User: The target is a deaminase from Actinoplanes.

Target sequence: MTPDELVRATITAAEDGMAAGEMPIGAVVEYGGEIIATAYTQDRRRQQRLVHADLLAMTDADGQLGWRPRTHPVRLAVNLEPCLMCMGAAMALRVDEVYFGLESPADGAADLGSVWNV

Starting minibinder: SKMTLKEIMELMGFKQIDDDPEGKELVKEIQKLFKEFAKEYGDDEEMMELLKNVNDDNFDKFLKYLHRQFY

Computed backbone of the complex, before any changes:
């Protein structure tokens, strides 16, 4: 799938999350040309600060891929720029490509050359 | 030599999708989605004032406030 198609799919997931009362943040993981995991953030529903869309999607994909050799790139897409925690998870999962739509001024990982935003 | 986190992420394929017309439209759709969330779930005067005056120049300030309130 193209990067634009992947981010489009994250918007659909984000809309589902918003309908459930969550910040509209969605994520997908693609492997072998197919979306294998889709999630939206669940921080408000679970009353937890770490249940991010991208982490949930990557955790699901990790369980499916397991320790078997990969024959395709693993691609993460998120409608909002991943935070440092989720980029750490992407590095640990050995995600090959990360695409995002909107920059996150509060906690976006790409701009960590500046001070952490609280 | 020392690399920034941004430089490391670029080597790992970290990319914003805003460099073509379709990508730019998707970014606008995402911005709209956060505005819609704020309209539905925002309930304080500062949120309503930020939302009333939000534009391309101050969208980051709006999103930063929304993030702190709900995320």
């Amino acid at each position: 799938m193209t990067p634009d198609e992947l981010v489009r799919a994250t918007i659909t997931a984000a809309e589902d999350g918003m309908a459930a009362g969550e910040m509209p943040i969605g994520a997908v993981v693609e492997y072998g040309g197919e979306i294998i995991a889709t999630a939206y953030t669940q921080d408000r529903r679970r009353q937890q600060r770490l249940v991010h869309a991208d982490l949930l999607a990557m955790t699901d994909a990790d369980g499916q891929l397991g320790w078997r050799p990969r024959t395709h790139p693993v691609r993460l897409a998120v409608n909002l720029e991943p935070c440092l925690m989720c980029m750490g998870a992407a590095m640990a999962l050995r995600v090959d490509e990360v695409y995002f739509g909107l920059e996150s001024p509060a906690d976006g990982a790409a701009d960590l050359g500046s001070v952490w935003n609280v | 030599s020392k690399m920034t986190l941004k430089e490391i992420m670029e080597l790992m394929g970290f990319k914003q999708i805003d460099d073509d017309p379709e990508g730019k439209e998707l970014v606008k759709e995402i911005q709209k989605l956060f505005k819609e969330f704020a309209k539905e779930y925002g309930d304080d005067e500062e949120m309503m004032e930020l939302l009333k005056n939000v534009n391309d120049d101050n969208f980051d300030k709006f999103l930063k406030y929304l993030h702190r309130q709900f995320y």

Model: All structures and binding outcomes here are computed predictions, not measurements.

User: I'm deciding whether to order the binder's L33F/Y41W variant. Is it predicted to bind better or worse than the start?

Model: Worse; predicted binding drops, and the start remains the incumbent. Binder Phe33 keeps leucine's contacts and adds target Ile11, but Trp41 gives up tyrosine's contact with target Gly21 and hydrogen bond to the Met18 backbone. Either edit could be responsible.

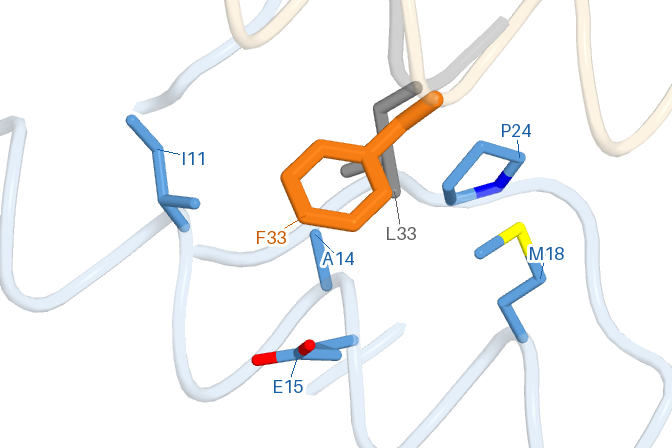
L33F is shown near target Ile11, Glu15, Met18 and Pro24, with the old side chain gray, the new orange and target residues blue. In every panel, a dashed line is a polar contact in that particular model; the text goes by what most predictions agree on, which may be fewer bonds.

User: Does L5V/Q31R bind less well than the incumbent?

Model: No, it is predicted to bind just as well, so the incumbent stays. Binder Leu5 rests against target Leu112, which the shorter valine only grazes. Binder Arg31 meets target Leu102 as glutamine does.

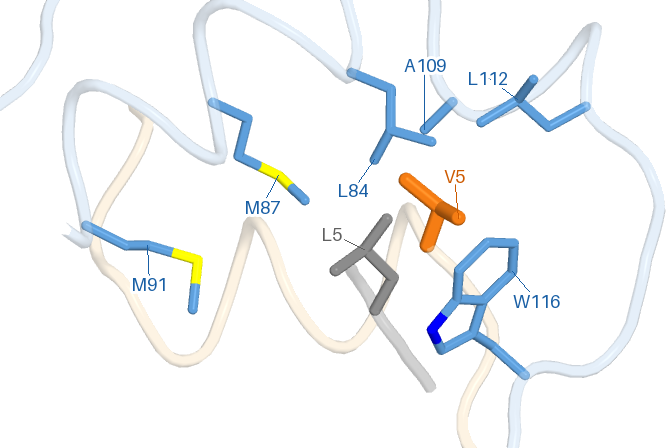
L5V is shown with target Leu84, Met87, Ala109 and Leu112.

User: Pick the word for D18N/H67I/Y71R: stronger or weaker?

Model: Stronger, by prediction, and it becomes the incumbent. At the binder's tip, Arg71 trades tyrosine's broad packing and hydrogen bond to target His52 for salt bridges with target Asp43 and Asp107. Binder Ile67 loses histidine's bond to Asp107 but reaches target Met23, while position 18 stays unengaged. A positive charge plausibly suits this acidic pocket, though no edit is isolated.

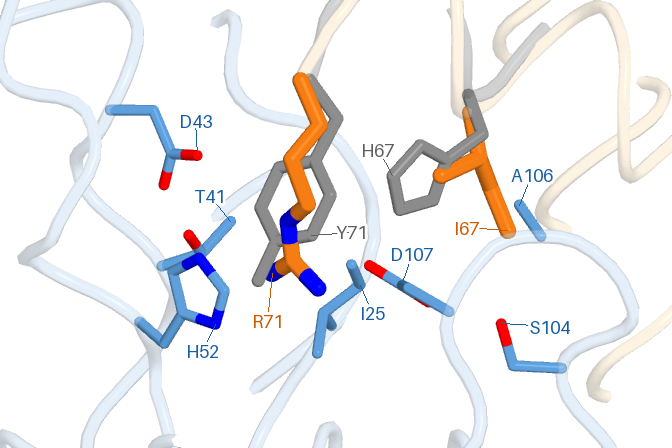
Y71R and H67I are shown with target Asp43, His52, Ala106 and Asp107.

User: Would F14I/Q16V/Y41N bind better or worse?

Model: Neither; predicted binding is about the same, and the incumbent holds. Binder residue 14 shifts from target Pro82, Met87 and Val98 to Met91 and Val95. Binder Val16 loses glutamine's hydrogen bond to target Gly101, and Asn41 leaves target Gly21. New backbone bonds to target Ala110 and Leu112 may compensate.

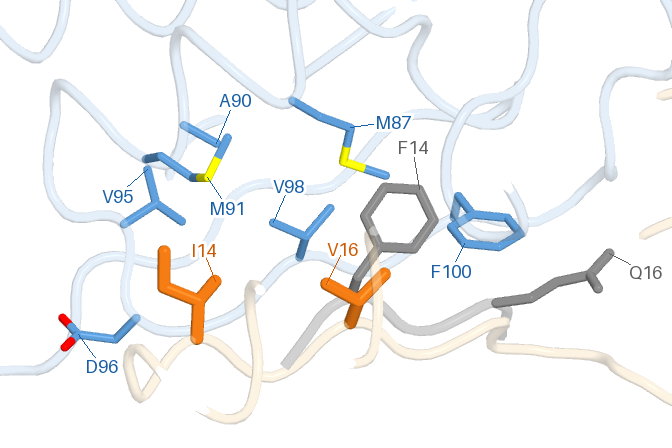
F14I and Q16V are shown near target Met91, Val95 and Phe100, with the old binder overlaid on the new pose.

User: Does M9V/D20H/L26K bind less well?

Model: Yes, less well in the prediction, so it is dropped. Replacing binder Leu26 with lysine gains a salt bridge to target Asp4 but puts positive charge beside target Arg8, a possible cost. Binder Val9 loses target Ala109, and His20 removes a like-charge pairing with Asp4 without making a lasting contact.

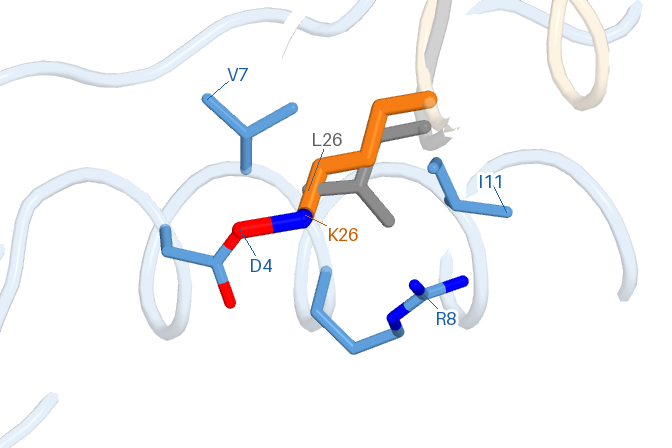
L26K is shown with target Asp4, Val7, Arg8 and Ile11.

User: Stronger or weaker for I30M/F34D/K64R?

Model: Weaker, as modelled; the incumbent stays. Binder Phe34 covers a hydrophobic patch of target Met23, Pro24, Ile25, Leu80 and Leu102, which the small, charged aspartate hardly reaches. That seems the likeliest cause, since binder Met30 keeps isoleucine's partners and Arg64 still meets target Pro105.

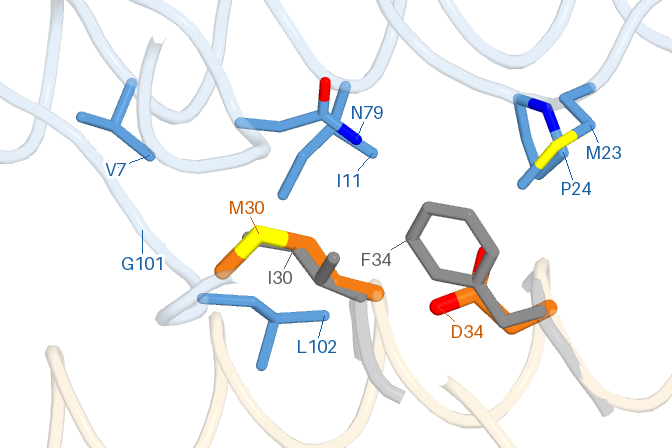
I30M and F34D are shown with target Ile11, Pro24, Asn79 and Leu102.

User: If I order L5I/K15R/Y41F, should I expect better or worse binding?

Model: Neither; expect about the same, so nothing carries forward. Binder Ile5 keeps target Ala109 and adds Leu112, while Phe41 meets target Gly21 without tyrosine's hydroxyl. Binder Arg15 preserves the hydrogen bonds to target Val98 and Phe100, which use only its backbone.

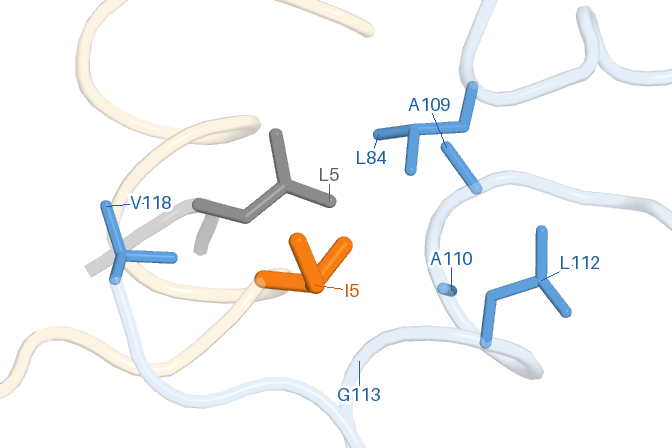
L5I is shown with target Leu84, Ala109 and Leu112.

User: Does I17H/F34W bind less well than the incumbent?

Model: Yes, computed binding falls, and the edits are set aside. Binder His17 keeps its backbone bond but loses isoleucine's packing against target Val7, Tyr99 and Gly101. Binder Trp34 loses target Leu80 and Leu102, suggesting that a larger ring need not fit this patch better.

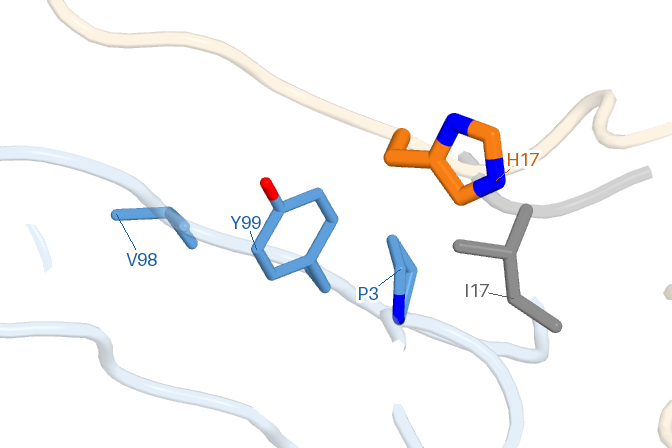
I17H is shown near target Pro3, Val98 and Tyr99, with the old binder overlaid on the new pose.

User: Which word fits I8T/E29R, stronger or weaker?

Model: Neither; predicted binding is about equal, and the incumbent stands. Reversing binder Glu29's charge swaps a salt bridge with target Arg8 for one with Glu15, perhaps offsetting the new repulsion from Arg8. Binder Thr8 picks up target Met91.

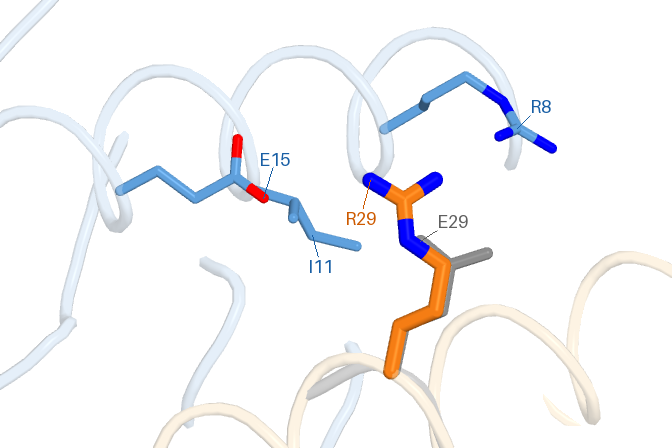
E29R is shown with target Arg8, Ile11 and Glu15.

User: Would L66E/R71F bind better or worse?

Model: Far worse; predicted binding drops sharply, so it is discarded. Binder Phe71 forfeits arginine's salt bridges to target Asp43 and Asp107 and only brushes Arg49, which supports a need for charge here. Binder residue 66 skims target Met23 either way, but glutamate might also unsettle the binder's own packing.

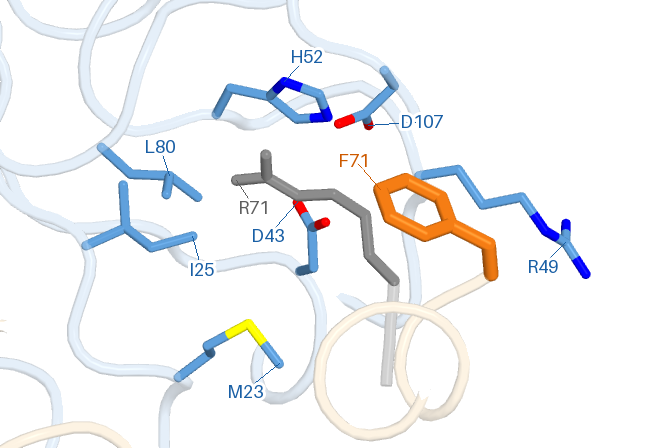
R71F is shown with target Asp43, Arg49, His52 and Asp107.

User: Does I8M/F59A bind less well?

Model: Yes, it is predicted to, and the incumbent remains. Binder Met8 gains target Met91, but trimming Phe59 to alanine removes its contact with target Leu102. Losing that ring probably outweighs the gain.

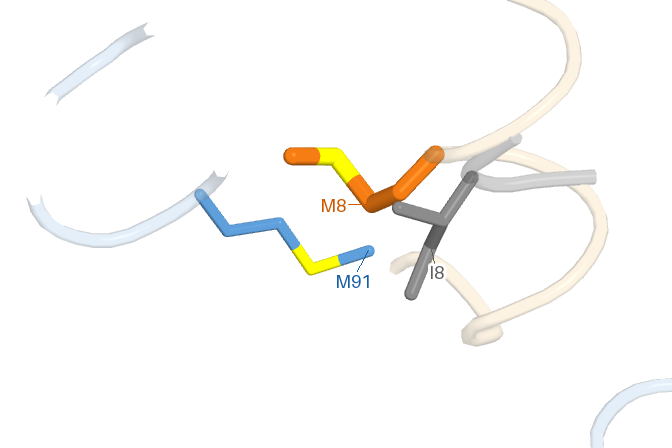
I8M is shown with target Met91.

User: Is Q16V/L26I stronger or weaker?

Model: Weaker in the prediction, so it isn't kept. Binder Val16 loses glutamine's contacts with target Gly101 and Glu103, and Ile26 trades target Ile11 for Val7. Q16V also appears in an earlier neutral round, so suspicion leans toward the altered branching at 26.

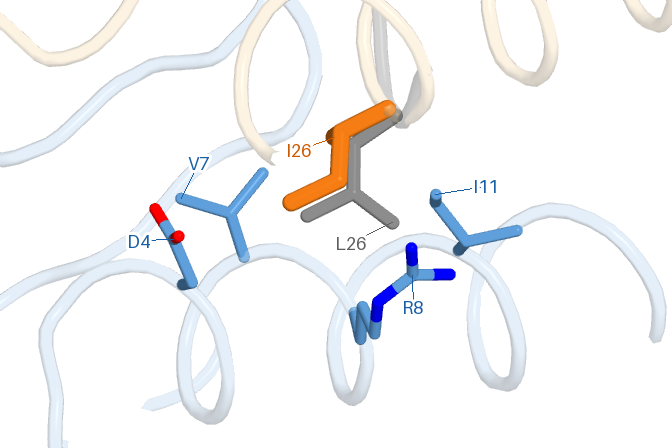
L26I is shown with target Asp4, Val7, Arg8 and Ile11.

User: I'm considering K15T/D20R/F59M. Better or worse?

Model: Worse; modelled binding declines, leaving the incumbent in place. Binder Thr15 keeps lysine's contacts, and Arg20 turns repulsion from target Asp4 into a salt bridge. However, binder Met59 loses target Leu102 just as alanine does, again suggesting that the phenylalanine matters.

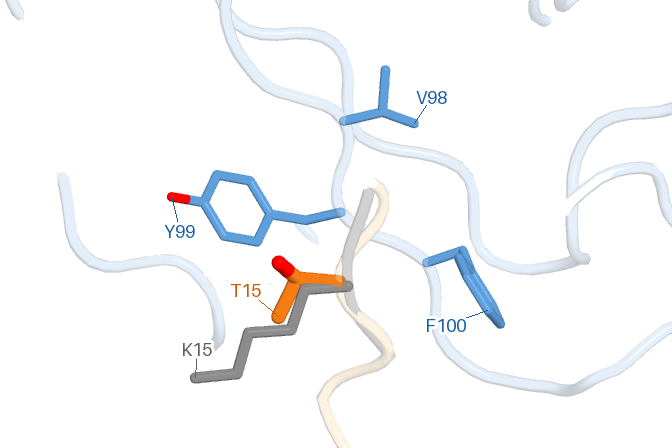
K15T is shown with target Val98, Tyr99 and Phe100.

User: Does Q16L/L26I/F34L bind less well?

Model: Yes, less well by prediction, and it is dropped. Of phenylalanine's partners, binder Leu34 retains only target Pro24, so hydrophobicity alone seems insufficient. Binder Leu16 also loses the bond to target Gly101, and Ile26 again loses target Ile11, so the cost may be shared.

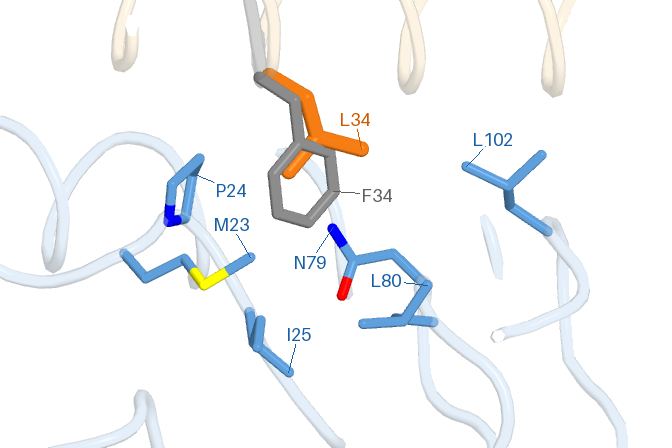
F34L is shown with target Pro24, Ile25, Leu80 and Leu102.

User: Pick the word for L5V/F14I/D20F: stronger or weaker?

Model: Stronger, as computed, making it the new incumbent. Binder Phe20 removes a negative charge beside target Asp4 and lies against Pro3 and Tyr99. Binder residue 5 moves from target Ala109 to Met91 and Trp116, while Ile14 keeps target Met87 and Val98. L5V and F14I each appear in neutral rounds, so D20F is a plausible but unproven driver.

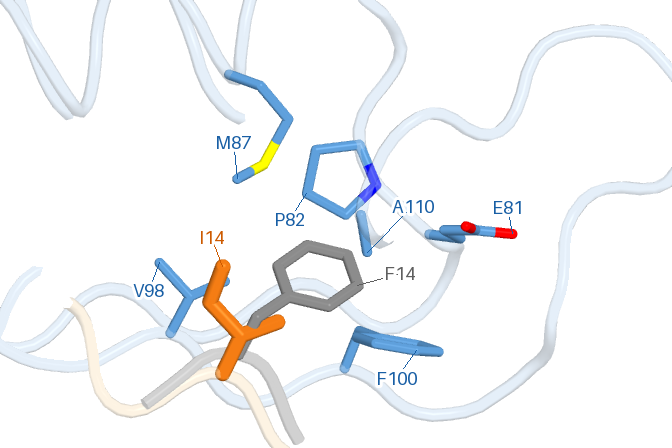
F14I is shown with target Pro82, Met87 and Val98.

User: Does Q16V/K64R bind better or worse than this incumbent?

Model: Better; predicted binding improves, and both edits carry forward. The local contacts don't explain it: binder Val16 keeps only target Phe100, and Arg64 meets target Pro105 and Ala106 as lysine does. New contacts from the binder's N-terminal end to target Met87, Asp111 and Ser114 may contribute. Both edits also occur in losing rounds, so context seems to matter.

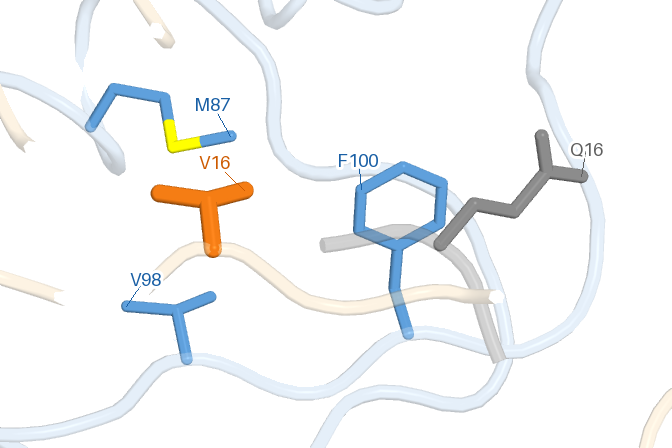
Q16V is shown near target Met87, Val98 and Phe100, with the old binder overlaid on the new pose.

User: Does K15E/I67A/R71V bind less well?

Model: Yes, predicted binding weakens, and the incumbent holds. Binder Val71 loses the salt bridges to target Asp43 and Asp107, Ala67 no longer reaches target Ala106, and Glu15 puts negative charge beside target Glu97. Each could hurt.

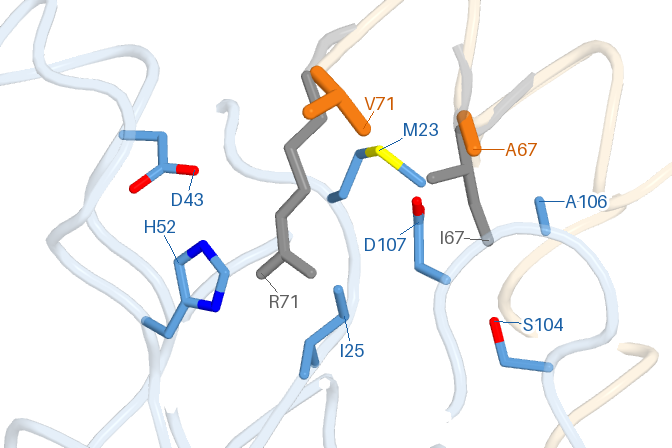
R71V and I67A are shown with target Asp43, Ala106 and Asp107.

User: Stronger or weaker for V5L/I17V/E29L?

Model: Neither; it is modelled as about equal and isn't adopted. Binder Leu5 and Val17 preserve their backbone bonds to the target. Binder Leu29 exchanges the salt bridge with target Arg8 for packing against Ile11, suggesting that this bridge is replaceable.

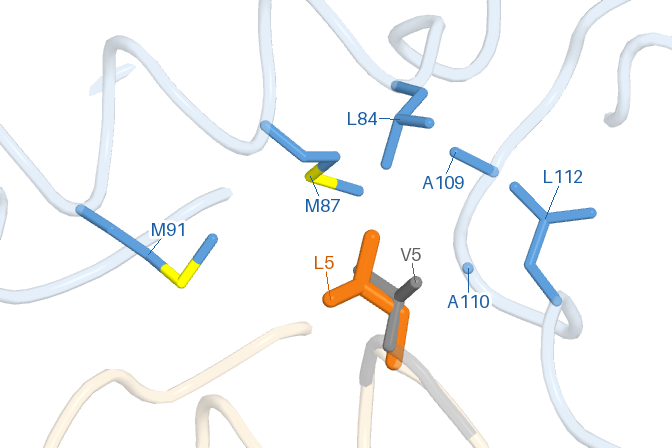
V5L is shown with target Met87, Ala109 and Leu112.

User: If I order S1T/F37R, should I expect better or worse binding?

Model: Neither; the prediction is about the same, so the incumbent stays. Binder Arg37 keeps phenylalanine's contacts with target Met18, Glu22 and Pro24. Its hydrogen bond to the target Gly21 backbone may balance losing Met23 and approaching the like-charged Arg44. Binder Thr1 only grazes target Val118.

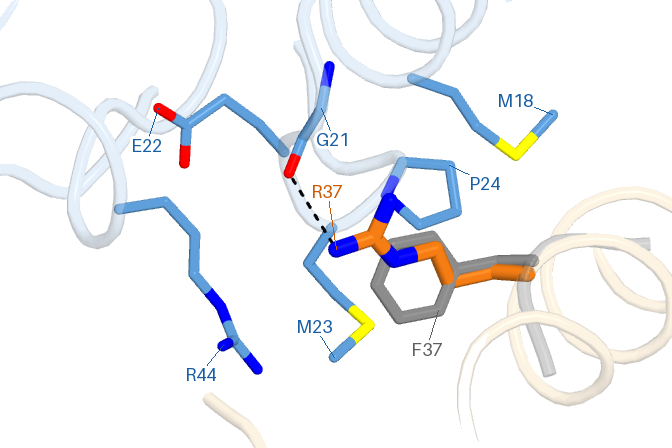
F37R is shown with target Met18, Gly21, Glu22, Pro24 and Arg44.

User: Which design is best overall, and what does this target want?

Model: The best combines L5V/F14I/Q16V/D18N/D20F/K64R/H67I/Y71R. It is predicted to bind far better than the start, with a confidently modelled interface.

Final sequence: SKMTVKEIMELMGIKVINDFPEGKELVKEIQKLFKEFAKEYGDDEEMMELLKNVNDDNFDKFLRYLIRQFR

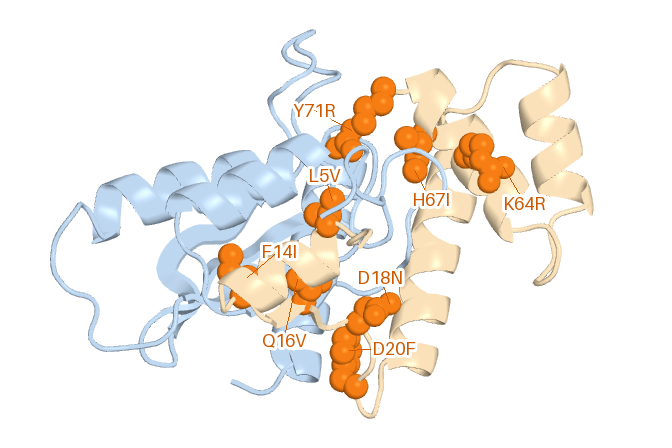
The whole final complex is shown with the target pale blue, the binder pale orange and side chains that differ from the start as orange spheres.

Because edits come in groups, preferences at single positions are inferences. The predictions favor a hydrophobic center around target Leu102, supplied by binder Ile30, Phe34, Phe59 and Leu63. Beside it, they favor binder Arg71 reaching target Asp43 and Asp107, with Ile67 against target Ala106. Along the target's first helix, they favor nonpolar packing from binder Phe20 and Leu26.

Binder positions 15 and 17 pair through their backbones with target Asp96, Val98 and Phe100, and accept conservative edits. Nonpolar side chains at binder 5, 9 and 14 cover the patch around target Met87 and Met91. Binder 29 and 37 appear tolerant of quite different chemistry.

The predictions argue against replacing binder Phe34 or Phe59, even with the other hydrophobic residues tried, against lysine or isoleucine at 26, and against trading Arg71's charge for a nonpolar side chain.